Scientist: The target is a putative antirestriction protein from Enterobacterales: MNTQTPAAFHVDRYVKMRFLPMLFSHDYVRAEHNVFLYASRFLSGYDGCEWEFIVLKKGGGFMQPCAAEWHFVSPDNGADLALSAEAAGLVITALVLNHRSWMYDRHDEPELCEHYCQRFRQLLAYAETHCEAAAIFRALD

The starting nanobody, numbered sequentially, is: QVQLQESGGGLVQPGGSLRLSCAASGSLFNILEIGWYRQPPGKQREWVATITRSGLINYADSVKGRFAISRDNAKNTVYLQMNDLKPEDTAVYYCNANLEGHISWGQGTQVTVSS

Predicted starting complex, target first:
Amino acid sequence: MNTQTPAAFHVDRYVKMRFLPMLFSHDYVRAEHNVFLYASRFLSGYDGCEWEFIVLKKGGGFMQPCAAEWHFVSPDNGADLALSAEAAGLVITALVLNHRSWMYDRHDEPELCEHYCQRFRQLLAYAETHCEAAAIFRALD
Amino acid sequence: QVQLQESGGGLVQPGGSLRLSCAASGSLFNILEIGWYRQPPGKQREWVATITRSGLINYADSVKGRFAISRDNAKNTVYLQMNDLKPEDTAVYYCNANLEGHISWGQGTQVTVSS
């Protein structure tokens, strides 16, 4: 990645086989399904869509649902937010990375747990720079 | 809900040391990863150091060898020992916890390194 690359950039769906293992390691098929399930749970009106793959300049990435805007609703923390596609993708991917890091910790898989923790930290670092940072972190509260 | 309370910030001369504390309102065993971020004046918040529930420690390159993170499970507290402080370490330091299904932040503690 050269220094002229933007902080986040889209990758072609044909490079999916390289993107998903980079983000989710070995069990990326199940991790991708977790993304769809989390979207169904938290994004009002989600009923499937194409997802874009976003690589972060400083490492890691996230998946982004195609629609321009999403309504994020969580009874767990009372969030009820309008998010752009990118912010929704950041939130959903972060929640999945969090879920799976705990799963691997509970199954005594410390290397996989650390992979997910690293991807989570990378994603949070990018989210701090986002114009919707306040909403993103409210959703993750 | 876990609340985080930072303490230990202050003014220190270059080359000096400080120890920051982050007291959690509940057991550290309910936190997968806890650690420190910092926000220098006029700049973005950046990651500093973390420790996982299993004891795995990671540092940002800029602080390796100078900072040490540790935990005291009995006190539900995480510490950041900061040695050989430099003016570029001046920032508000925030404690952050990666819990199941959410994250939590402390309110921050100011560290100022200046003659």

Colleague: All structures and changes in binding here are predicted, not measured.

Scientist: Judge N58K, in the binder's CDR2: does predicted binding drop?

Colleague: Yes, it drops. N58 hydrogen-bonds to the target's E114. Lysine might seem a natural partner for glutamate, but it finds no steady contact, so the lost bond probably explains the cost. The start remains the working design.

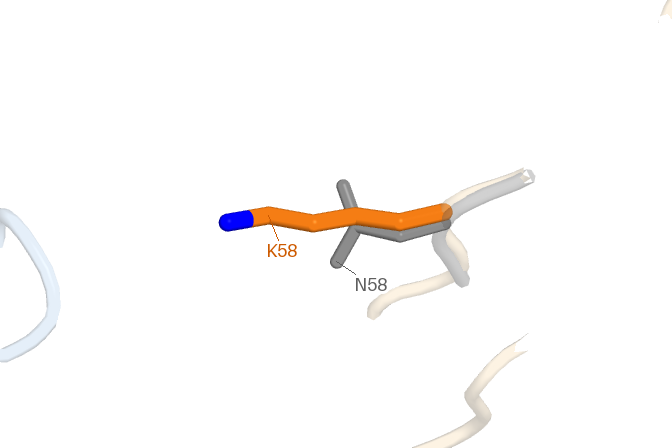
N58K, with the old binder laid onto the new pose and no target residue near enough to draw; close-ups show old side chains gray, new ones orange and target residues blue. Only one of the repeated predictions is pictured each time, with dashes for its possible hydrogen bonds; a bond that most other predictions lack is treated as absent in the text.

Scientist: Is the binder predicted to be worse with L32Y in CDR1 and H102Y in CDR3?

Colleague: Yes, far worse. L32 rests against the target's S101, W102, D105, C113 and C117, while H102 touches its D141. The variant cannot be placed reliably, and neither tyrosine can be blamed individually. Both are discarded.

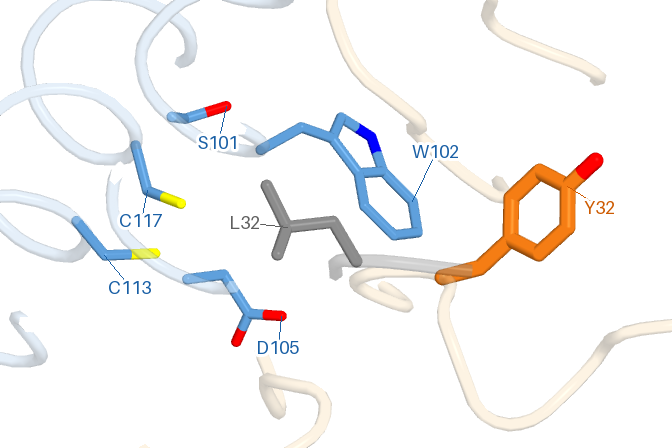
L32Y laid onto the earlier pose, with target S101, W102, D105, C113 and C117.

Scientist: Is weaker binding predicted for E33Q in CDR1 plus E100V in CDR3?

Colleague: Yes, much weaker binding is predicted. E33 forms a salt bridge with the target's R121, and E100 with its R106. Removing both charges leaves no dependable pose. The bridges probably matter, though this round cannot separate them. Both glutamates stay.

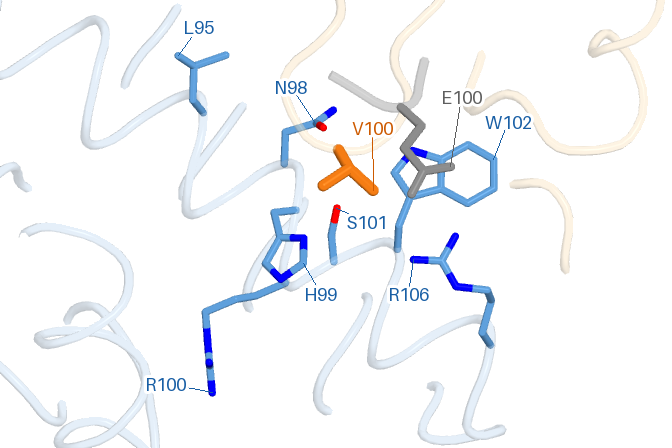
E100V laid onto the earlier pose, with nearby target residues including N98, W102 and R106.

Scientist: Is E33D alone expected to make the binder stickier?

Colleague: No, likely far less sticky. Besides pairing with R121, E33 lies against the target's C117 and near its like-charged E114. Aspartate keeps the charge, yet the pose becomes uncertain. Being a carbon shorter, it may reach R121 poorly. We keep E33.

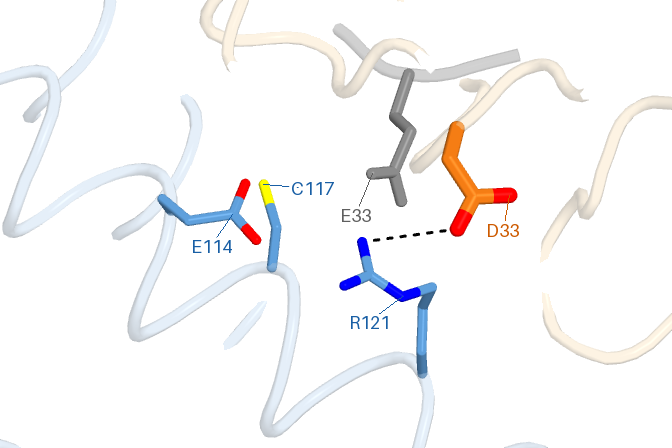
E33D with target E114, C117 and R121.

Scientist: Does I103L, in CDR3, weaken or strengthen the predicted association?

Colleague: It weakens it greatly. I103 nestles among the target's hydrophobic F120, L124, F137 and L140, with a backbone-to-backbone hydrogen bond to L140. Leucine keeps that bond but stops packing against L140. It is the same size with a different branch point, so shape seems important. I103 stays.

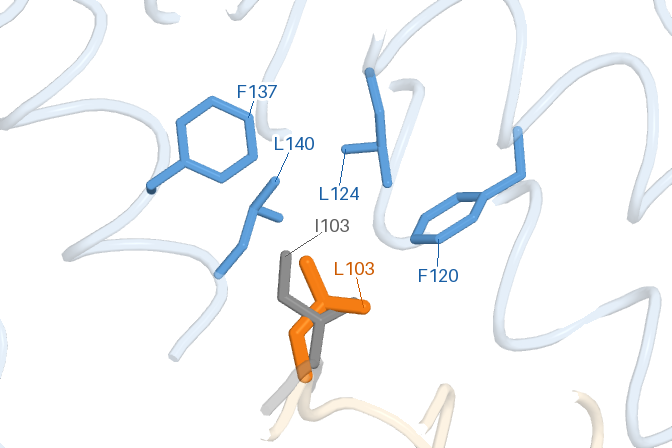
I103L with target F120, L124, F137 and L140.

Scientist: Judge I103Y: does modelled binding drop?

Colleague: Yes, steeply. Isoleucine's snug contacts give way to a complex with no trustworthy arrangement. A large ring bearing a polar hydroxyl presumably fits this hydrophobic patch badly. The working design is still the start.

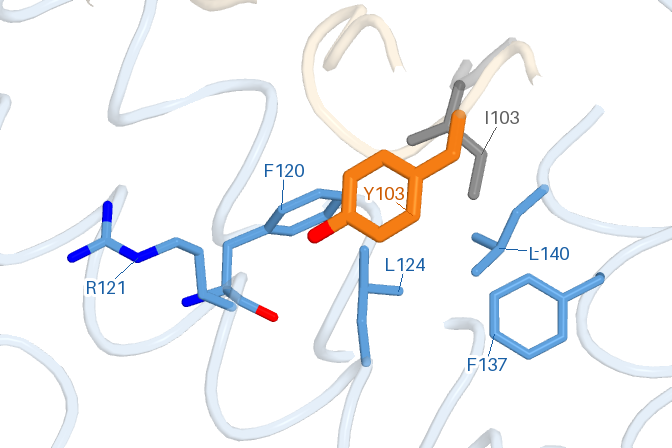
I103Y laid onto the earlier pose, with target F120, R121, L124, F137 and L140.

Scientist: Is the binder predicted to be worse after F29E in CDR1 and L56S in CDR2?

Colleague: No, it is predicted to bind better. Binder position 29 only grazes the target's W102, before and after. L56 leans on the target's E114, which serine merely brushes. Both mutations replace greasy side chains with polar ones, which may suit the interface's edge, but the contacts don't explain the gain or apportion credit. Both enter the working design.

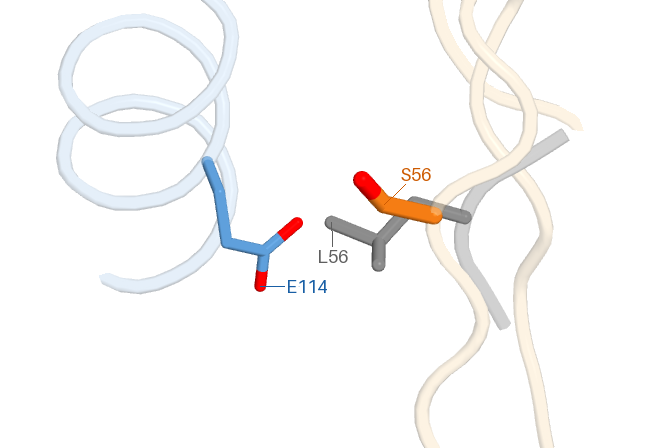
L56S with target E114.

Scientist: Is weaker binding expected from N30A, in CDR1?

Colleague: No, comparable binding is expected. Asparagine and alanine alike hardly reach the target's W102, so there seems little to lose. N30 is retained.

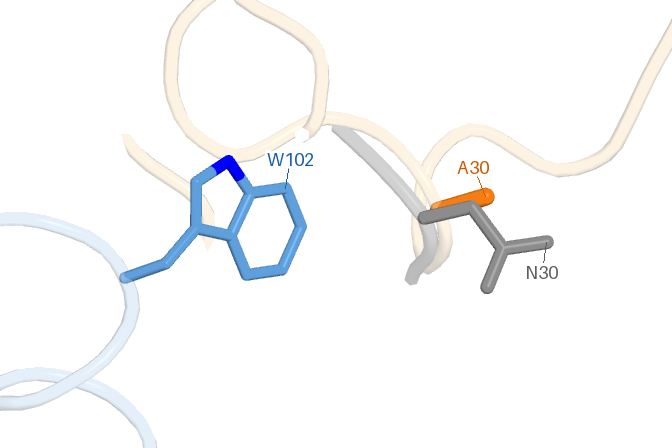
N30A with target W102.

Scientist: Is T52L, in CDR2, expected to make the binder stickier?

Colleague: Yes, likely stickier. Threonine scarcely meets the target's E114, whereas leucine packs against both E114 and C117. The binder's S56 also gains a hydrogen bond to E114, and its E33 no longer sits close to that like charge. The longer side chain plausibly fills a gap along this helix. T52L joins the working design.

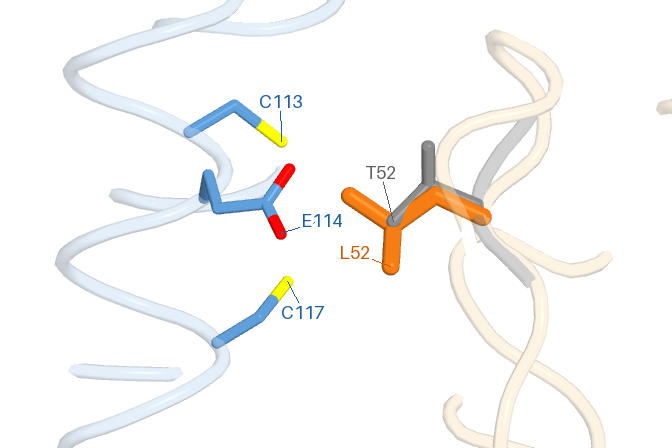
T52L with target C113, E114 and C117.

Scientist: Does E100R weaken or strengthen the predicted association?

Colleague: It weakens it sharply. Either side chain lies against the target's W102, but arginine replaces the salt bridge to R106 with two neighbouring positive charges. Attraction turning into repulsion is the likely cause. E100 stays.

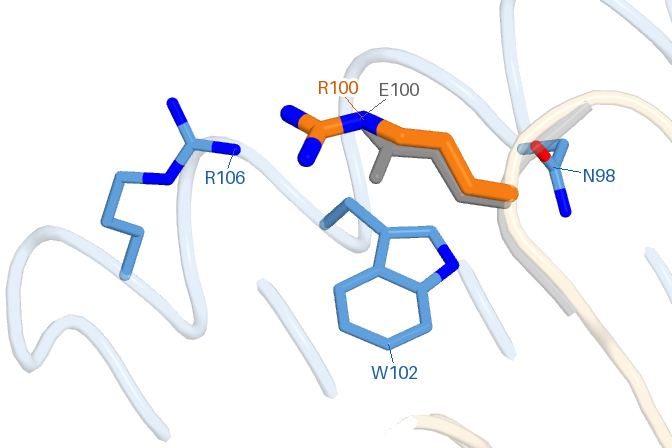
E100R with target N98, W102 and R106.

Scientist: Judge I103L again, now in the updated working design: does computed binding drop?

Colleague: Yes, it drops, though less severely than before. This time leucine keeps all of isoleucine's partners and the backbone bond, but the binder's N98 loses contact with the target's F120. Perhaps the altered branching nudges the loop. We keep isoleucine.

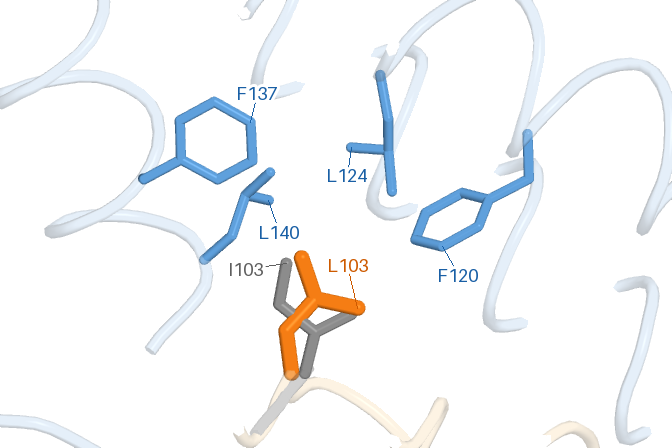
I103L in the updated design, with target F120, L124, F137 and L140.

Scientist: Is the binder predicted to be worse with I31W and L32F together in CDR1?

Colleague: No, about the same. I31 only skims the target's W102, while W31 makes a backbone hydrogen bond to its R106, as does the binder's E29. F32 touches the target's N98 in place of C113. Meanwhile, binder R53 ends up near the like-charged R106, and CDR3 loses E100's salt bridge and hydrogen bonds to the target's N98 and W102. Gains and losses appear to cancel, and neither mutation is kept.

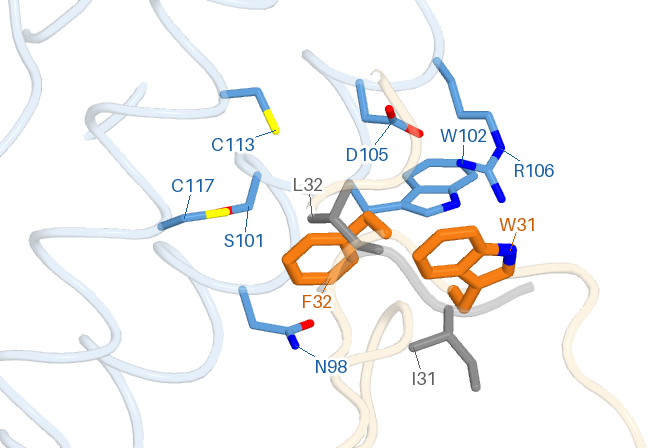
L32F and I31W with target N98, S101, W102, D105, R106, C113 and C117.

Scientist: Is weaker binding predicted for G101M, in CDR3?

Colleague: Yes, weaker binding is predicted. Methionine preserves glycine's backbone hydrogen bond to the target's N98 and adds packing against its Y38, F42 and L95. The contacts therefore don't account for the decline; the loop may need glycine's smallness or backbone freedom. G101 stays.

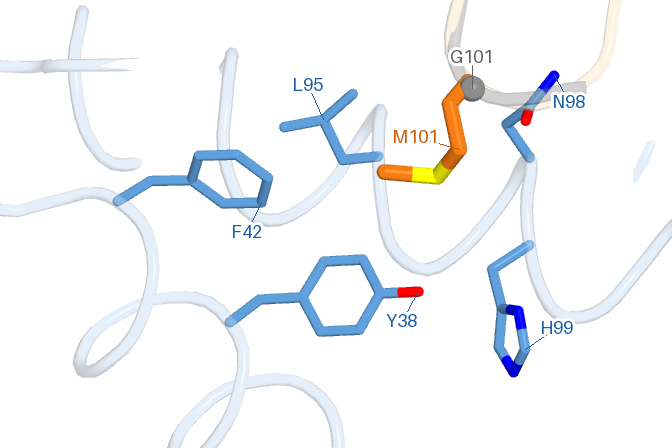
G101M with target Y38, F42, L95, N98 and H99.

Scientist: Is L32M expected to make the binder stickier?

Colleague: No, likely unchanged. Methionine covers the same target residues as leucine, and the binder's R53 picks up contact with the target's W102. One flexible hydrophobic side chain apparently substitutes for another. The working design keeps L32.

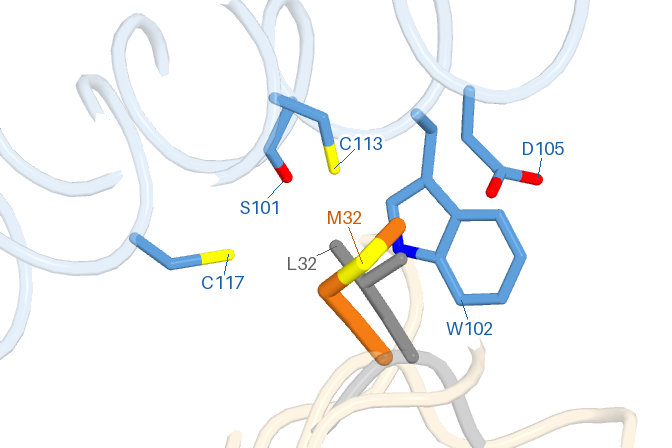
L32M with target S101, W102, D105, C113 and C117.

Scientist: Does N98M, in the binder's CDR3, weaken or strengthen the predicted association?

Colleague: It strengthens it. The binder's asparagine hydrogen-bonds to the target's own N98 and touches its F120. Methionine gives up the bond but stays against F120, and binder R53 gains contact with the target's W102. A nonpolar side chain probably suits that aromatic neighbour well enough to outweigh the lost bond. N98M goes into the working design.

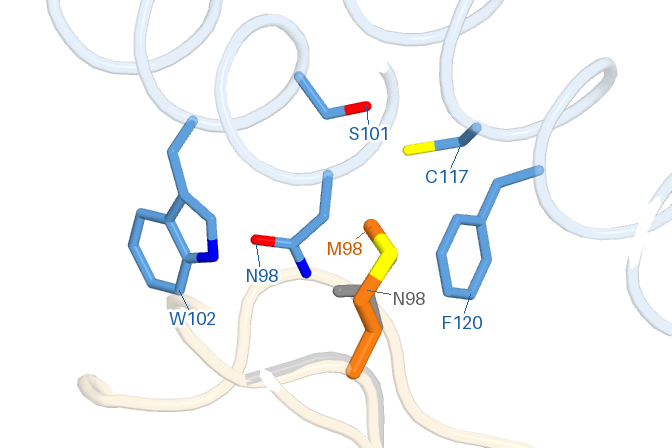
Binder N98M with target N98, S101, W102, C117 and F120.

Scientist: Judge L52Q: does predicted binding drop?

Colleague: No, it holds steady. Glutamine trades leucine's packing on the target's E114 and C117 for a hydrogen bond to E114. Binder S56 loses its own bond there, E33 again sits near E114, and L32 and I103 lose contact with the target's C117 and L140, respectively. The new bond may offset these losses, suggesting that reach matters more here than polarity. L52 stays.

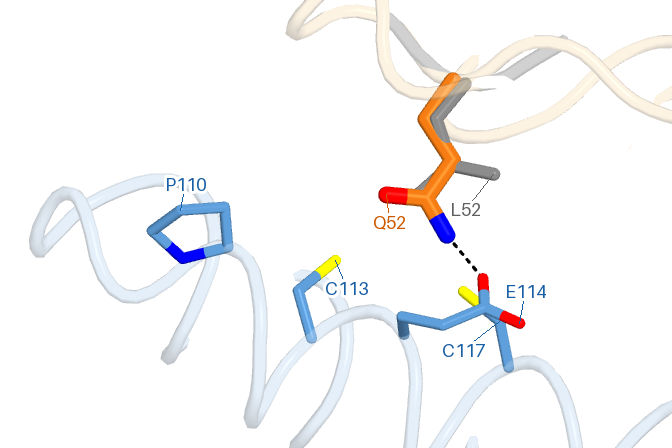
L52Q with target P110, C113, E114 and C117.

Scientist: Which design comes out best overall?

Colleague: The one carrying F29E, T52L, L56S and N98M. It is predicted to bind far better than the start, with a confidently modelled interface.

Its sequence is: QVQLQESGGGLVQPGGSLRLSCAASGSLENILEIGWYRQPPGKQREWVATILRSGSINYADSVKGRFAISRDNAKNTVYLQMNDLKPEDTAVYYCNAMLEGHISWGQGTQVTVSS

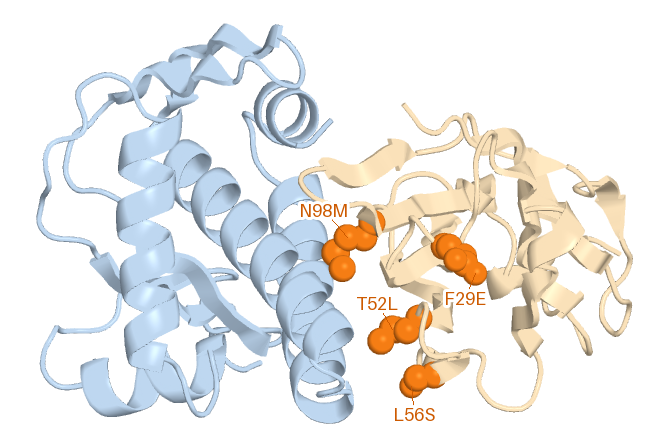
The final complex, target pale blue and binder pale orange, with side chains that differ from the start as orange spheres.

Scientist: What does this target want from a binder?

Colleague: The predictions favor closely fitted hydrophobic packing on its helices, flanked by matched charges. They favor isoleucine at binder position 103 for the target's F120, L124, F137 and L140, methionine at 98 beside F120, and leucine or methionine at 32 against W102 and C117. At 52, leucine or glutamine reaches the target's E114. Binder E29 and S56 help as a pair, while position 30 tolerates alanine.

They also favor glutamates at binder positions 33 and 100, facing the target's R121 and R106, along with N58 and G101. Binder R45 and R53 form salt bridges with the target's E128 and D105, though neither is varied here.

The changes to avoid, by these predictions, are shortening E33, reversing the charge at 100, putting lysine at 58, replacing I103 with leucine or tyrosine, and filling position 101 with methionine. Extra contacts alone do not ensure better predicted binding.